Scientist: The target is mitochondrial Cx9C motif-containing protein 4 from Agaricomycetes: MSDTVRSCHAEARTLGSCLDANAYRPDKCDKLVKALYLCCDEMYKKGGRGAESSACPMQSVVERWLKRHTDADVDSRG

The starting binder is this nanobody, numbered sequentially along its chain: QVQLVESGGGLVQPGGSLRLSCAASGFFFRIYRMNWVRQPPGKGLEWVSDIPPVDKKTTYADSVEGRFTIIRDNDKKMVYLQMTSLKTEDTAVYYCARGTTVYSSGRDLGDLDYEGQGTQVTVSS

A model of the two together, with the target as the first chain:
């Protein structure tokens, strides 16, 4: 019933905690960045042109980042 | 609504000091890179400094390195630019800007996601 577009705040909070713990190795948080961006992508697609959230980058940024990480492994650089 | 409000600009003499403030609201400040950029009279935007969401490596334009310090306060959602040894060349409108990446990207400014209205700094005798 209240299936509203999720704000992605939980993902942003989790990412913030990871960044605090990994200040010299923010790449260790890349899976959490992906989780946030996937949440934001869903929000934008479900919410249409007017969707926004204080936890999310602009839609174009989210799409560009996800494409790069779908096409290449970002977390191990391997 | 994402808002960035700059303040603290003014008229100062060469060699003087000034501290700019940027109040951020409407977004998850904690996870974003924050930047200062400036526009000197009759010129385009010039990147000044950036600070990552985890305060481990701040970076500065060569022209201000050693004189300016960028600081952030995640609890108050504030960004500051402490300016010292000011020169007439530092005269510009200074803007606070949110970066588009949530992690350190080194020298790449990335796209500015949002920017404030600016605060004027004038360095003159």
């Amino acid at each position: 019933m209240s299936d509203t577009v999720r704000s992605c705040h939980a993902e942003a909070r989790t990412l913030g905690s990871c960044l605090d713990a990994n200040a010299y190795r923010p790449d260790k948080c890349d899976k959490l960045v992906k989780a946030l961006y996937l949440c934001c992508d869903e929000m934008y697609k479900k919410g249409g042109r007017g969707a926004e959230s204080s936890a999310c980058p602009m839609q174009s940024v989210v799409e560009r980042w996800l494409k790069r990480h779908t096409d290449a492994d970002v977390d191990s650089r391997g | 609504q994402v808002q960035l409000v700059e303040s603290g600009g003014g008229l100062v003499q060469p060699g003087g000091s000034l501290r700019l403030s940027c109040a951020a609201s409407g977004f998850f400040f904690r996870i974003y890179r924050m930047n200062w950029v400036r526009q000197p009279p009759g010129k385009g935007l010039e990147w000044v400094s950036d600070i990552p969401p985890v305060d481990k490596k701040t970076t500065y334009a060569d022209s201000v390195e050693g004189r300016f310090t960028i600081i952030r306060d995640n609890d108050k959602k504030m960004v500051y630019l402490q300016m010292t040894s000011l020169k007439t060349e530092d005269t510009a409108v200074y803007y606070c800007a949110r970066g588009t990446t949530v992690y350190s990207s080194g020298r790449d400014l990335g796209d500015l996601d949002y920017e404030g209205q600016g605060t004027q700094v004038t360095v003159s005798s």

Colleague: Every structure and outcome here is predicted, and none is measured.

Scientist: In the first round, is the F27N/Y32S variant going to bind the target worse?

Colleague: Yes, it is predicted to bind worse, so the start remains the incumbent. Binder Phe27 only grazes target Ser54, and binder Tyr32 grazes target Ala55, Cys56 and Pro57. With small polar replacements, the binder cannot be placed reliably. One or both rings may help shape their loop.

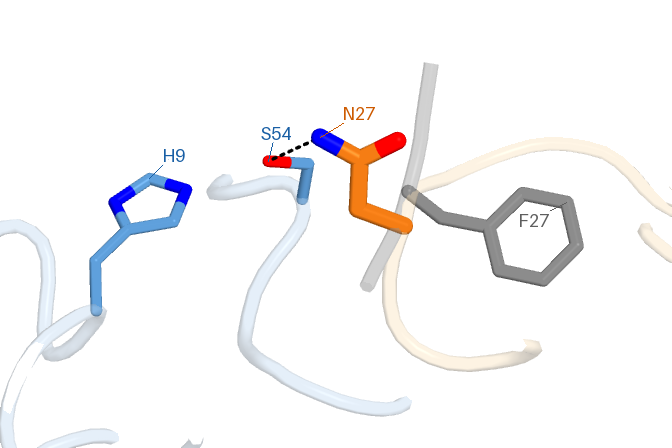
F27N is shown near target His9 and Ser54, with the old side chain gray, the new one orange and target residues blue. Here and below, any dashes link polar atoms that lie close in one sampled model; the discussion ignores those that don't recur across predictions.

Scientist: Does T101I enhance binding?

Colleague: Yes, it enhances predicted binding and becomes the incumbent. Threonine merely brushes target Tyr37, whereas isoleucine nestles against target Leu36, Tyr37 and Pro57, and its backbone hydrogen-bonds to Tyr37. This hydrophobic patch probably prefers the larger, nonpolar side chain.

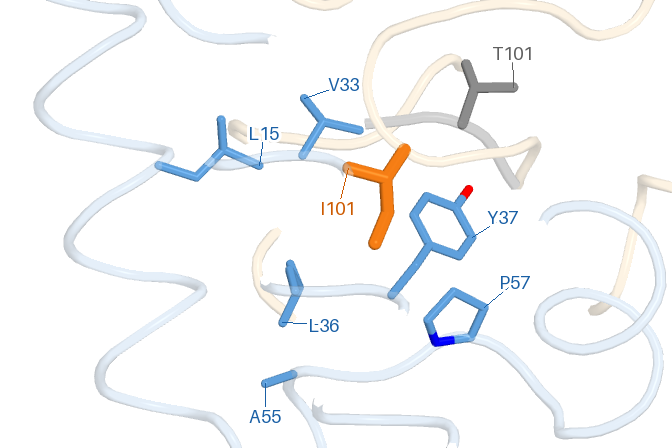
T101I is shown with target Leu36, Tyr37 and Pro57.

Scientist: Does Y114H improve recognition of the target?

Colleague: No, modelled recognition is about the same, and the incumbent stays. Histidine gives up the tyrosine's contact with target Met58, and binder Asp113 leaves target Val61. Those contacts appear dispensable here.

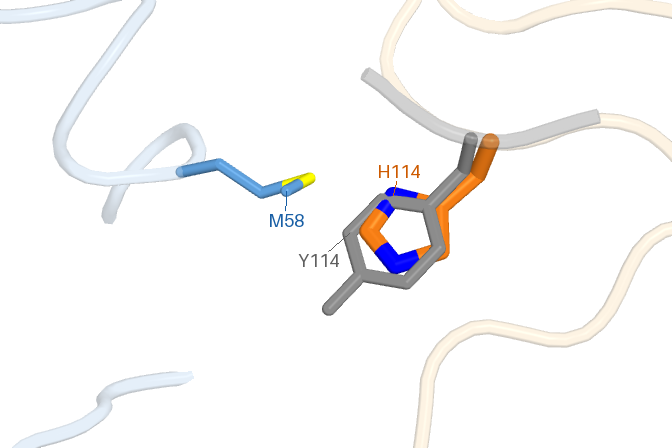
Y114H is shown beside target Met58.

Scientist: Is S104D/G110E likely to harm binding?

Colleague: No, it is predicted to be highly beneficial, and both mutations carry forward. Binder Ser104 has no steady partner, but aspartate hydrogen-bonds to target Trp65 and His69 and forms a salt bridge with Arg68. At binder position 110, glycine's backbone hydrogen bond to target Arg64 gives way to packing and a salt bridge. Binder Asp108 switches from target Arg68 to Arg64, and binder Thr100 meets target Trp65. Acids seem to complement this basic helix, though neither mutation can be credited alone.

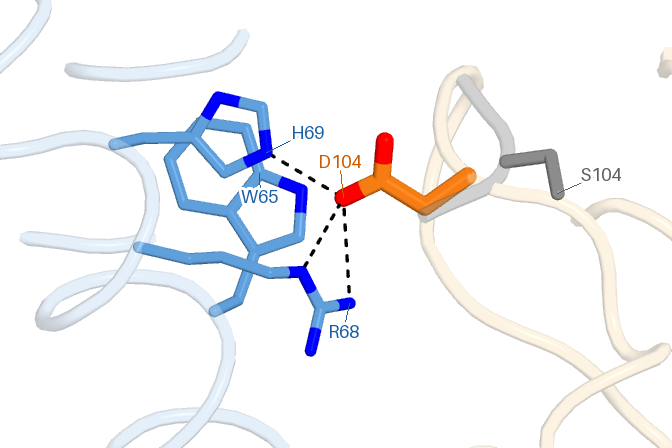
S104D is shown with target Trp65, Arg68 and His69.

Scientist: Does R30K/R98L push affinity up or down?

Colleague: Far down, by prediction, so the incumbent stands. Binder Arg30 forms a salt bridge with target Asp20, while binder Arg98 skims target Cys56, Pro57 and Met58. The variant has no dependable bound arrangement. Since lysine keeps the charge, I suspect R98L more.

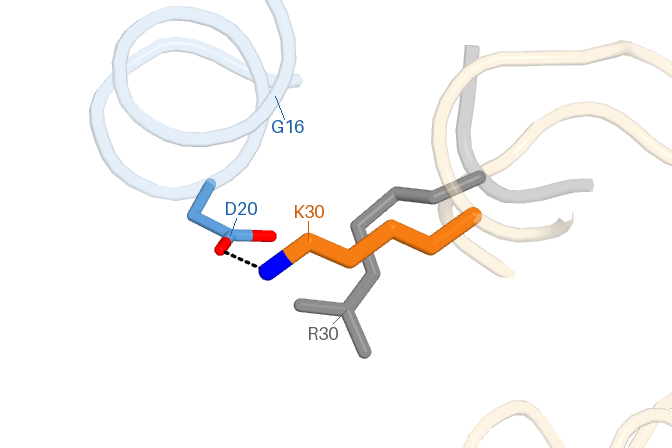
R30K is shown near target Gly16 and Asp20.

Scientist: Rate I31L/Y32F: helps, hurts, or neutral?

Colleague: It helps predicted binding and becomes the incumbent. Binder Leu31 keeps isoleucine's contacts with target Ala12 and Leu15 but drops Leu19. Binder Phe32 rests on target Pro57, as tyrosine does. Nearby, binder Phe28 gains packing and a backbone-to-backbone hydrogen bond with target Ser54, so the pair may seat the loop better.

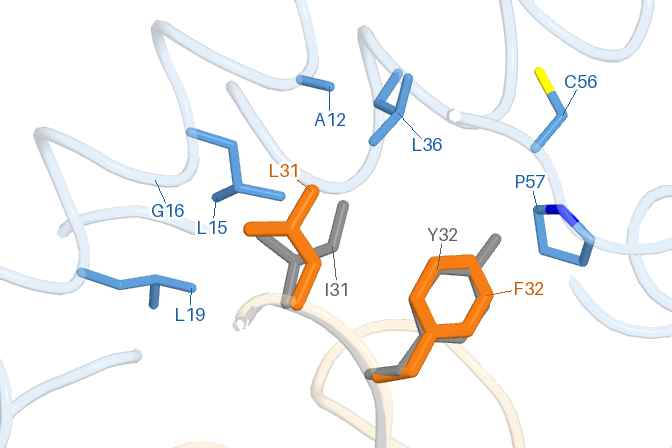
I31L/Y32F is shown with target Ala12, Leu15, Leu19 and Pro57.

Scientist: Is T100F/D111S going to bind worse?

Colleague: Yes, far worse in the prediction, and it is dropped. Binder Thr100 lightly touches target Tyr37, Val61 and Arg68, and binder Asp111 forms salt bridges with target Arg64 and Arg68. No convincing complex emerges for the variant. Lost charge pairing, crowding by the ring, or both could be responsible.

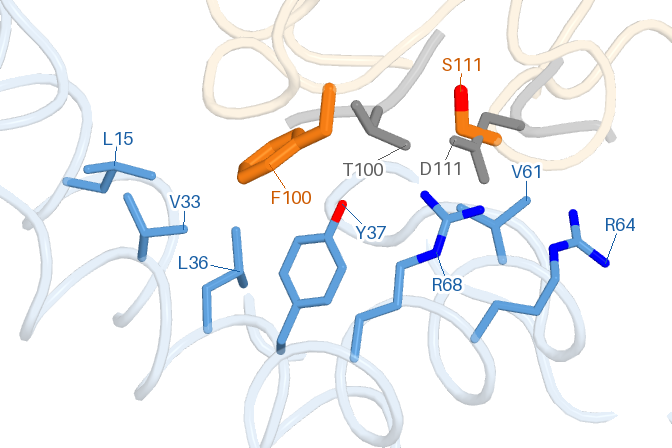
T100F/D111S is shown with target Tyr37, Val61, Arg64 and Arg68.

Scientist: Does L31I/Y114I enhance binding?

Colleague: No, it greatly reduces computed binding, so the incumbent holds. Binder Ile31 regains target Leu19, but binder Ile114 loses target Met58. Binder Asp113 also lets go of target Met58 and Val61, and binder Asp104 of target His69. Extra packing by binder Phe32 and Asp55 apparently cannot compensate.

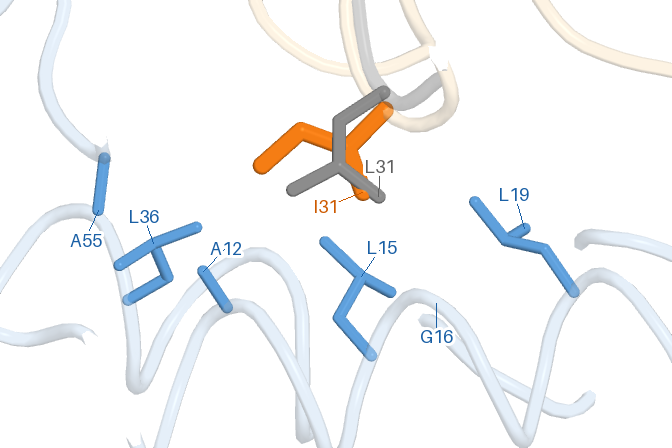
L31I is shown with target Ala12, Leu15 and Leu19.

Scientist: Does L31I/D111K improve recognition?

Colleague: No, predicted recognition worsens sharply, and neither mutation is kept. Binder residue 31 still contacts target Ala12 and Leu15, but binder Lys111 replaces the salt bridges with a positive charge beside target Arg68. Repulsion is a plausible cause, although binder Phe28 and Asp104 also lose contacts.

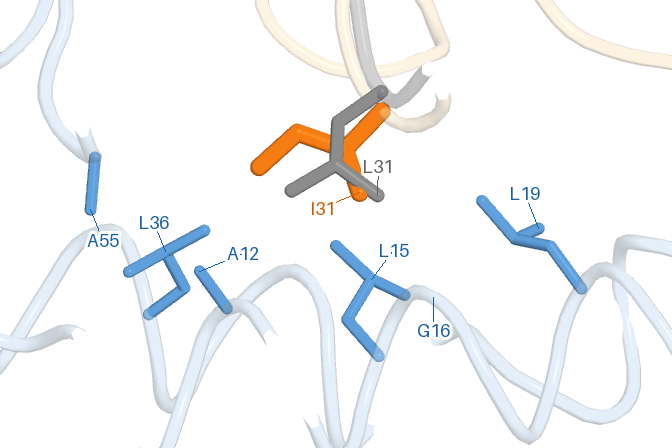
L31I is shown near target Ala12, Leu15 and Gly16.

Scientist: Is R30G/L31T likely to be harmful?

Colleague: No, it is predicted to be about neutral, leaving the incumbent in place. Glycine forfeits the salt bridge to target Asp20, and threonine keeps target Leu15 but loses Ala12. Binder Tyr103 loses its hydrogen bond to target Pro26, which binder Asp55 now touches. The contacts don't explain why these losses cost so little.

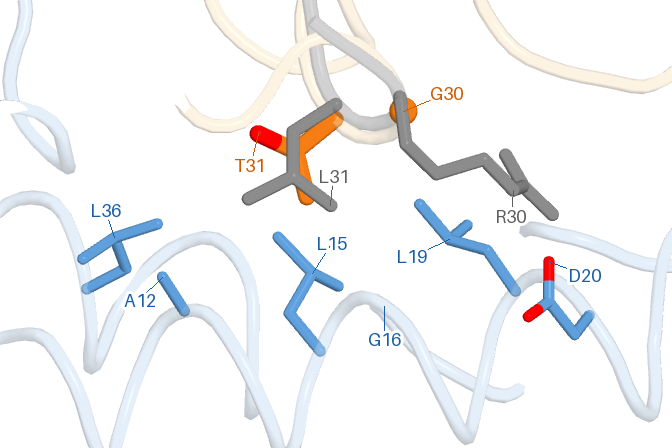
R30G/L31T is shown with target Ala12, Leu15, Leu19 and Asp20.

Scientist: In your opinion, which way does F32M/R98Y move affinity?

Colleague: Expected affinity goes steeply down, so the incumbent stays. The mutations remove the ring lying against target Pro57 and the arginine that hydrogen-bonds to the backbone of target Cys56. The variant's placement is too uncertain to describe new contacts.

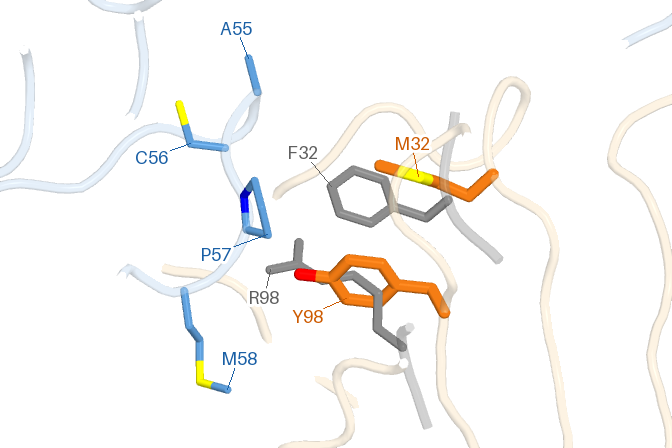
F32M/R98Y is shown with target Ala55, Cys56, Pro57 and Met58.

Scientist: Rate R98Y/Y103F: helps, hurts, or neutral?

Colleague: It hurts predicted binding badly and is discarded. Binder Tyr98 finds no stable replacement for the bond to target Cys56. Binder Tyr103 hydrogen-bonds to target Asp30 and the backbone of Pro26 and Asp27, whereas phenylalanine, lacking the hydroxyl, just leans on target Pro26 and Val33. Binder Ile101, Asp104 and Asp111 lose polar contacts too, suggesting a wider disturbance.

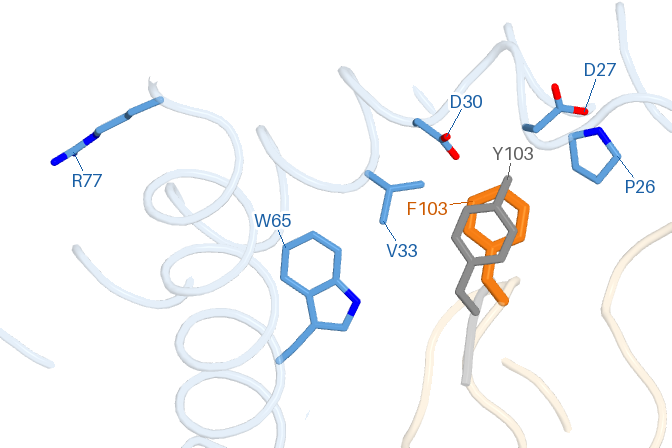
Y103F is shown with target Pro26, Asp27, Asp30 and Val33.

Scientist: Is V102I/D111Y going to bind worse?

Colleague: Yes, modelled binding is far worse, and the incumbent remains. At binder position 102, either side chain contacts target Leu19 and Val33. Binder Tyr111 lies against target Arg64, Trp65 and Arg68 and hydrogen-bonds to Arg68, but the aspartate's salt bridges vanish. Added packing seems a poor substitute for charge here, though V102I may contribute.

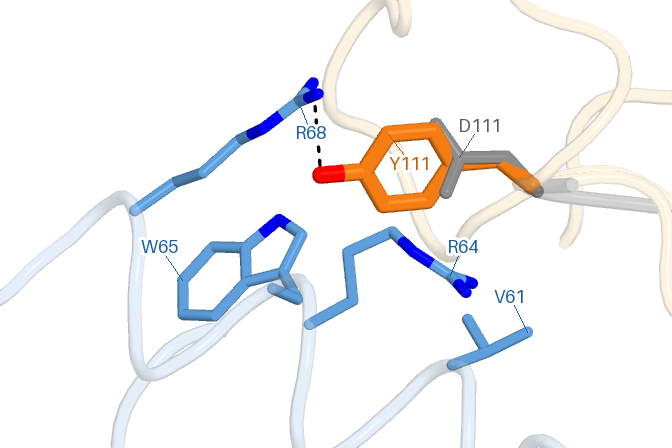
D111Y is shown with target Arg64, Trp65 and Arg68.

Scientist: Does T100M/E110W enhance binding?

Colleague: No, it reduces predicted binding and is not kept. Methionine turns threonine's glancing contacts into packing with target Val61 and Trp65. Tryptophan, however, trades the salt bridge with target Arg64 for a hydrogen bond from its own backbone, and binder Asp104 loses target His69. Those losses may outweigh the gain.

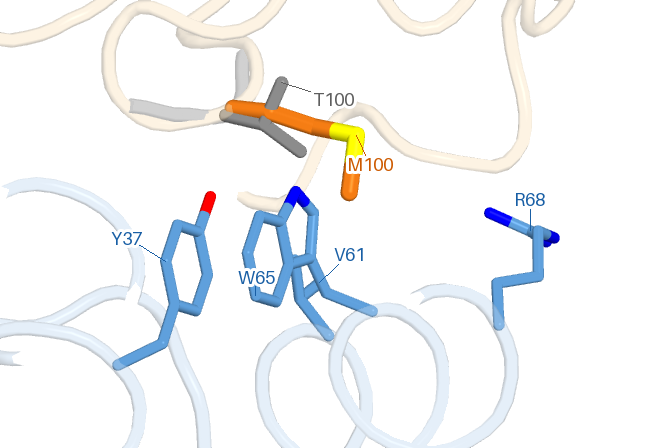
T100M is shown with target Tyr37, Val61, Trp65 and Arg68.

Scientist: Does R98H confer improved recognition?

Colleague: No, computed recognition worsens greatly, so the arginine stays. Histidine loses the hydrogen bond to the backbone of target Cys56, perhaps because it is too short. Binder Asp113 loses target Met58 and Val61, and binder Asp104 loses target His69. This round isolates position 98, suggesting that it also contributes to the earlier declines where Arg98 is replaced.

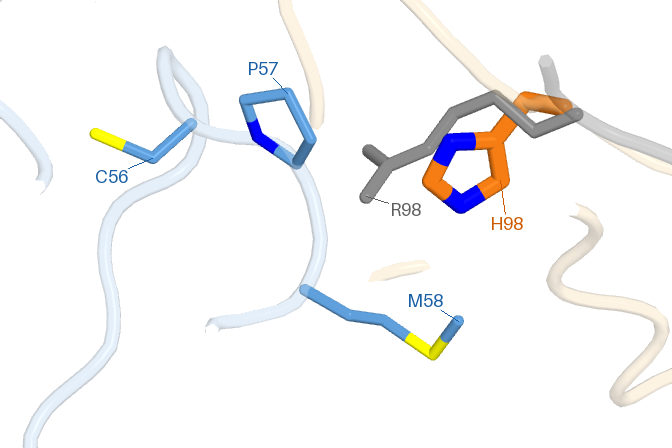
R98H is shown with target Cys56, Pro57 and Met58.

Scientist: Is F32V/I101W likely to harm binding?

Colleague: Yes, severe harm is predicted, and the incumbent stands. Binder Phe32 and Ile101 both rest against target Pro57, with the isoleucine also reaching target Leu36 and Tyr37. The variant settles into no trustworthy position. Valine may leave a gap, and tryptophan may overfill the patch.

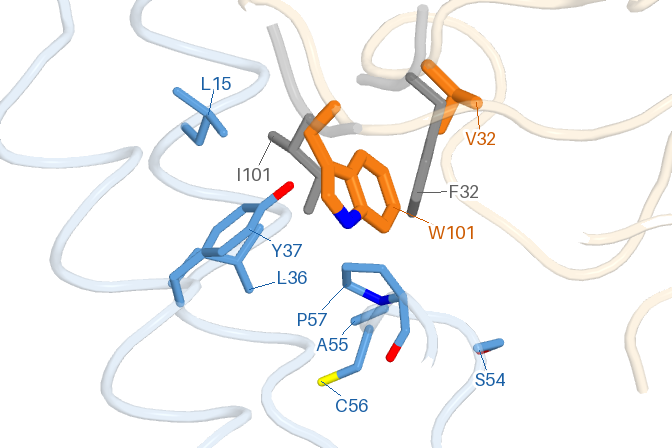
F32V/I101W is shown with target Leu36, Tyr37 and Pro57.

Scientist: Does R30H push affinity up or down?

Colleague: Neither, the prediction suggests, so the incumbent is unchanged. Histidine gives up the salt bridge to target Asp20 and only brushes Gly16 and Leu19. That bridge seems to add little, possibly because water competes for both charges.

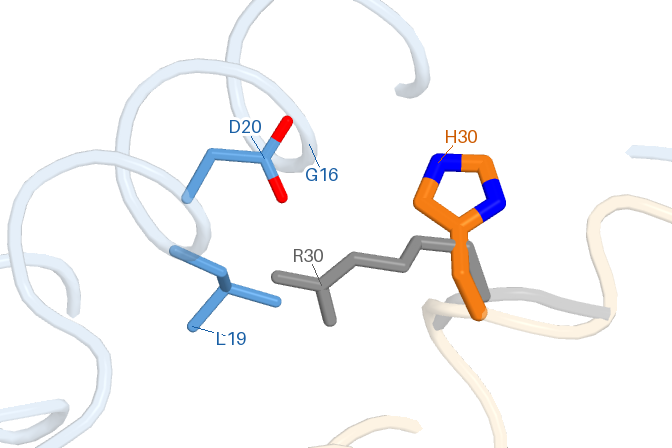
R30H is shown with target Gly16, Leu19 and Asp20.

Scientist: How do you rate F28E/D104W?

Colleague: It hurts modelled binding heavily and is dropped. Binder Glu28 keeps the backbone bond to target Ser54 and contact with Ala55, but loses the ring's packing against target His9, Ala12 and Ser54. Binder Trp104 touches target Arg68 and His69 without the aspartate's hydrogen bonds or salt bridge. Either loss could matter, even though binder Asp108 picks up target Arg68.

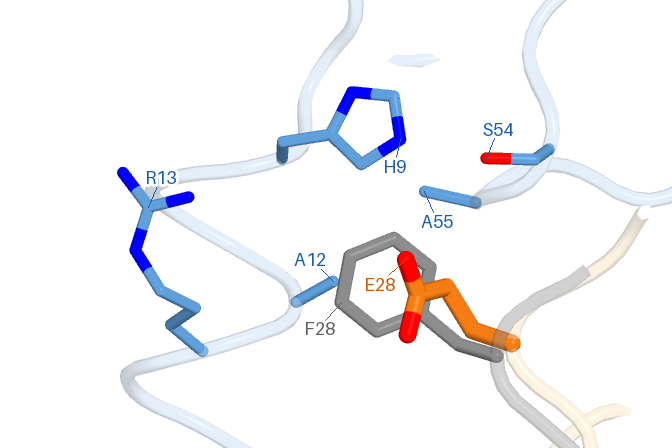
F28E is shown with target His9, Ala12, Ser54 and Ala55.

Scientist: Is R30Q/V102I going to bind worse?

Colleague: Yes, predicted binding is worse, and the incumbent stays. Glutamine loses the bridge to target Asp20, while isoleucine keeps valine's contacts with target Leu19 and Val33. Other variants shed that bridge harmlessly, so I suspect the extra bulk at binder position 102, but the contacts don't settle it.

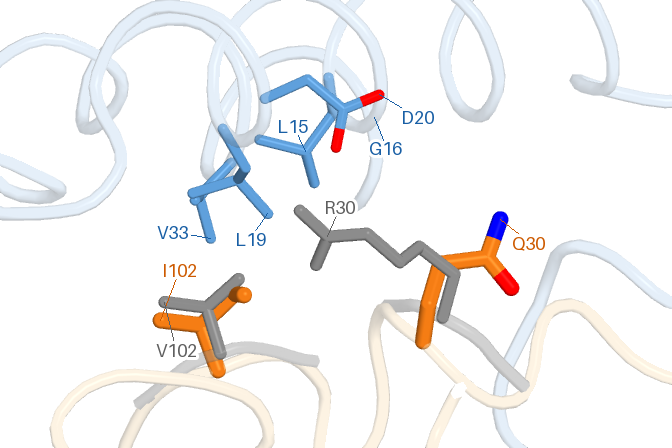
R30Q/V102I is shown with target Leu19, Asp20 and Val33.

Scientist: Which design ranks best overall?

Colleague: The one carrying I31L/Y32F/T101I/S104D/G110E, predicted to bind far better than the start, with a confidently modelled interface: QVQLVESGGGLVQPGGSLRLSCAASGFFFRLFRMNWVRQPPGKGLEWVSDIPPVDKKTTYADSVEGRFTIIRDNDKKMVYLQMTSLKTEDTAVYYCARGTIVYDSGRDLEDLDYEGQGTQVTVSS

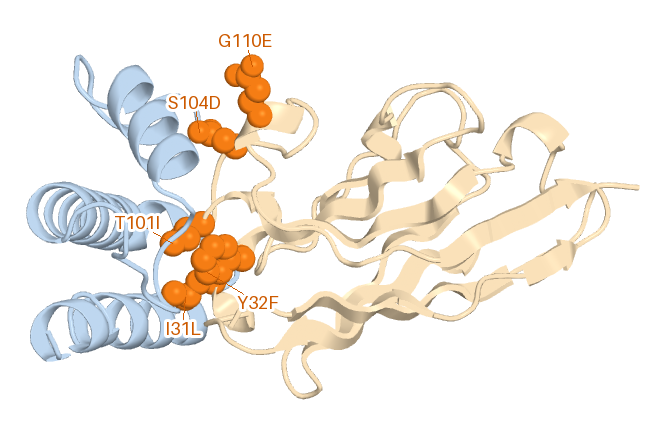
The whole final complex is shown with the target pale blue, the binder pale orange and side chains that differ from the start as orange spheres.

Scientist: What does this target want from a binder?

Colleague: The predictions favor acids at binder positions 104, 110 and 111, facing target Arg64 and Arg68. They favor a medium-sized hydrophobic residue at binder position 101, against target Leu36, Tyr37 and Pro57, and binder Arg98 reaching the backbone of target Cys56. Single mutations support the choices at 98 and 101, while evidence for the acids comes from pairs.

Paired mutations also favor binder Phe28 against target His9 and Ala12, binder Phe32 against target Pro57, compact binder Val102, and the hydroxyl of binder Tyr103 near target Asp30. Binder position 30 looks more forgiving, and position 31 accommodates leucine or, alongside Gly30, threonine. The predictions argue against replacing binder Arg98, removing or reversing the acidic charges, stripping the rings from positions 28 and 32, or putting bulky aromatics at 100 and 101.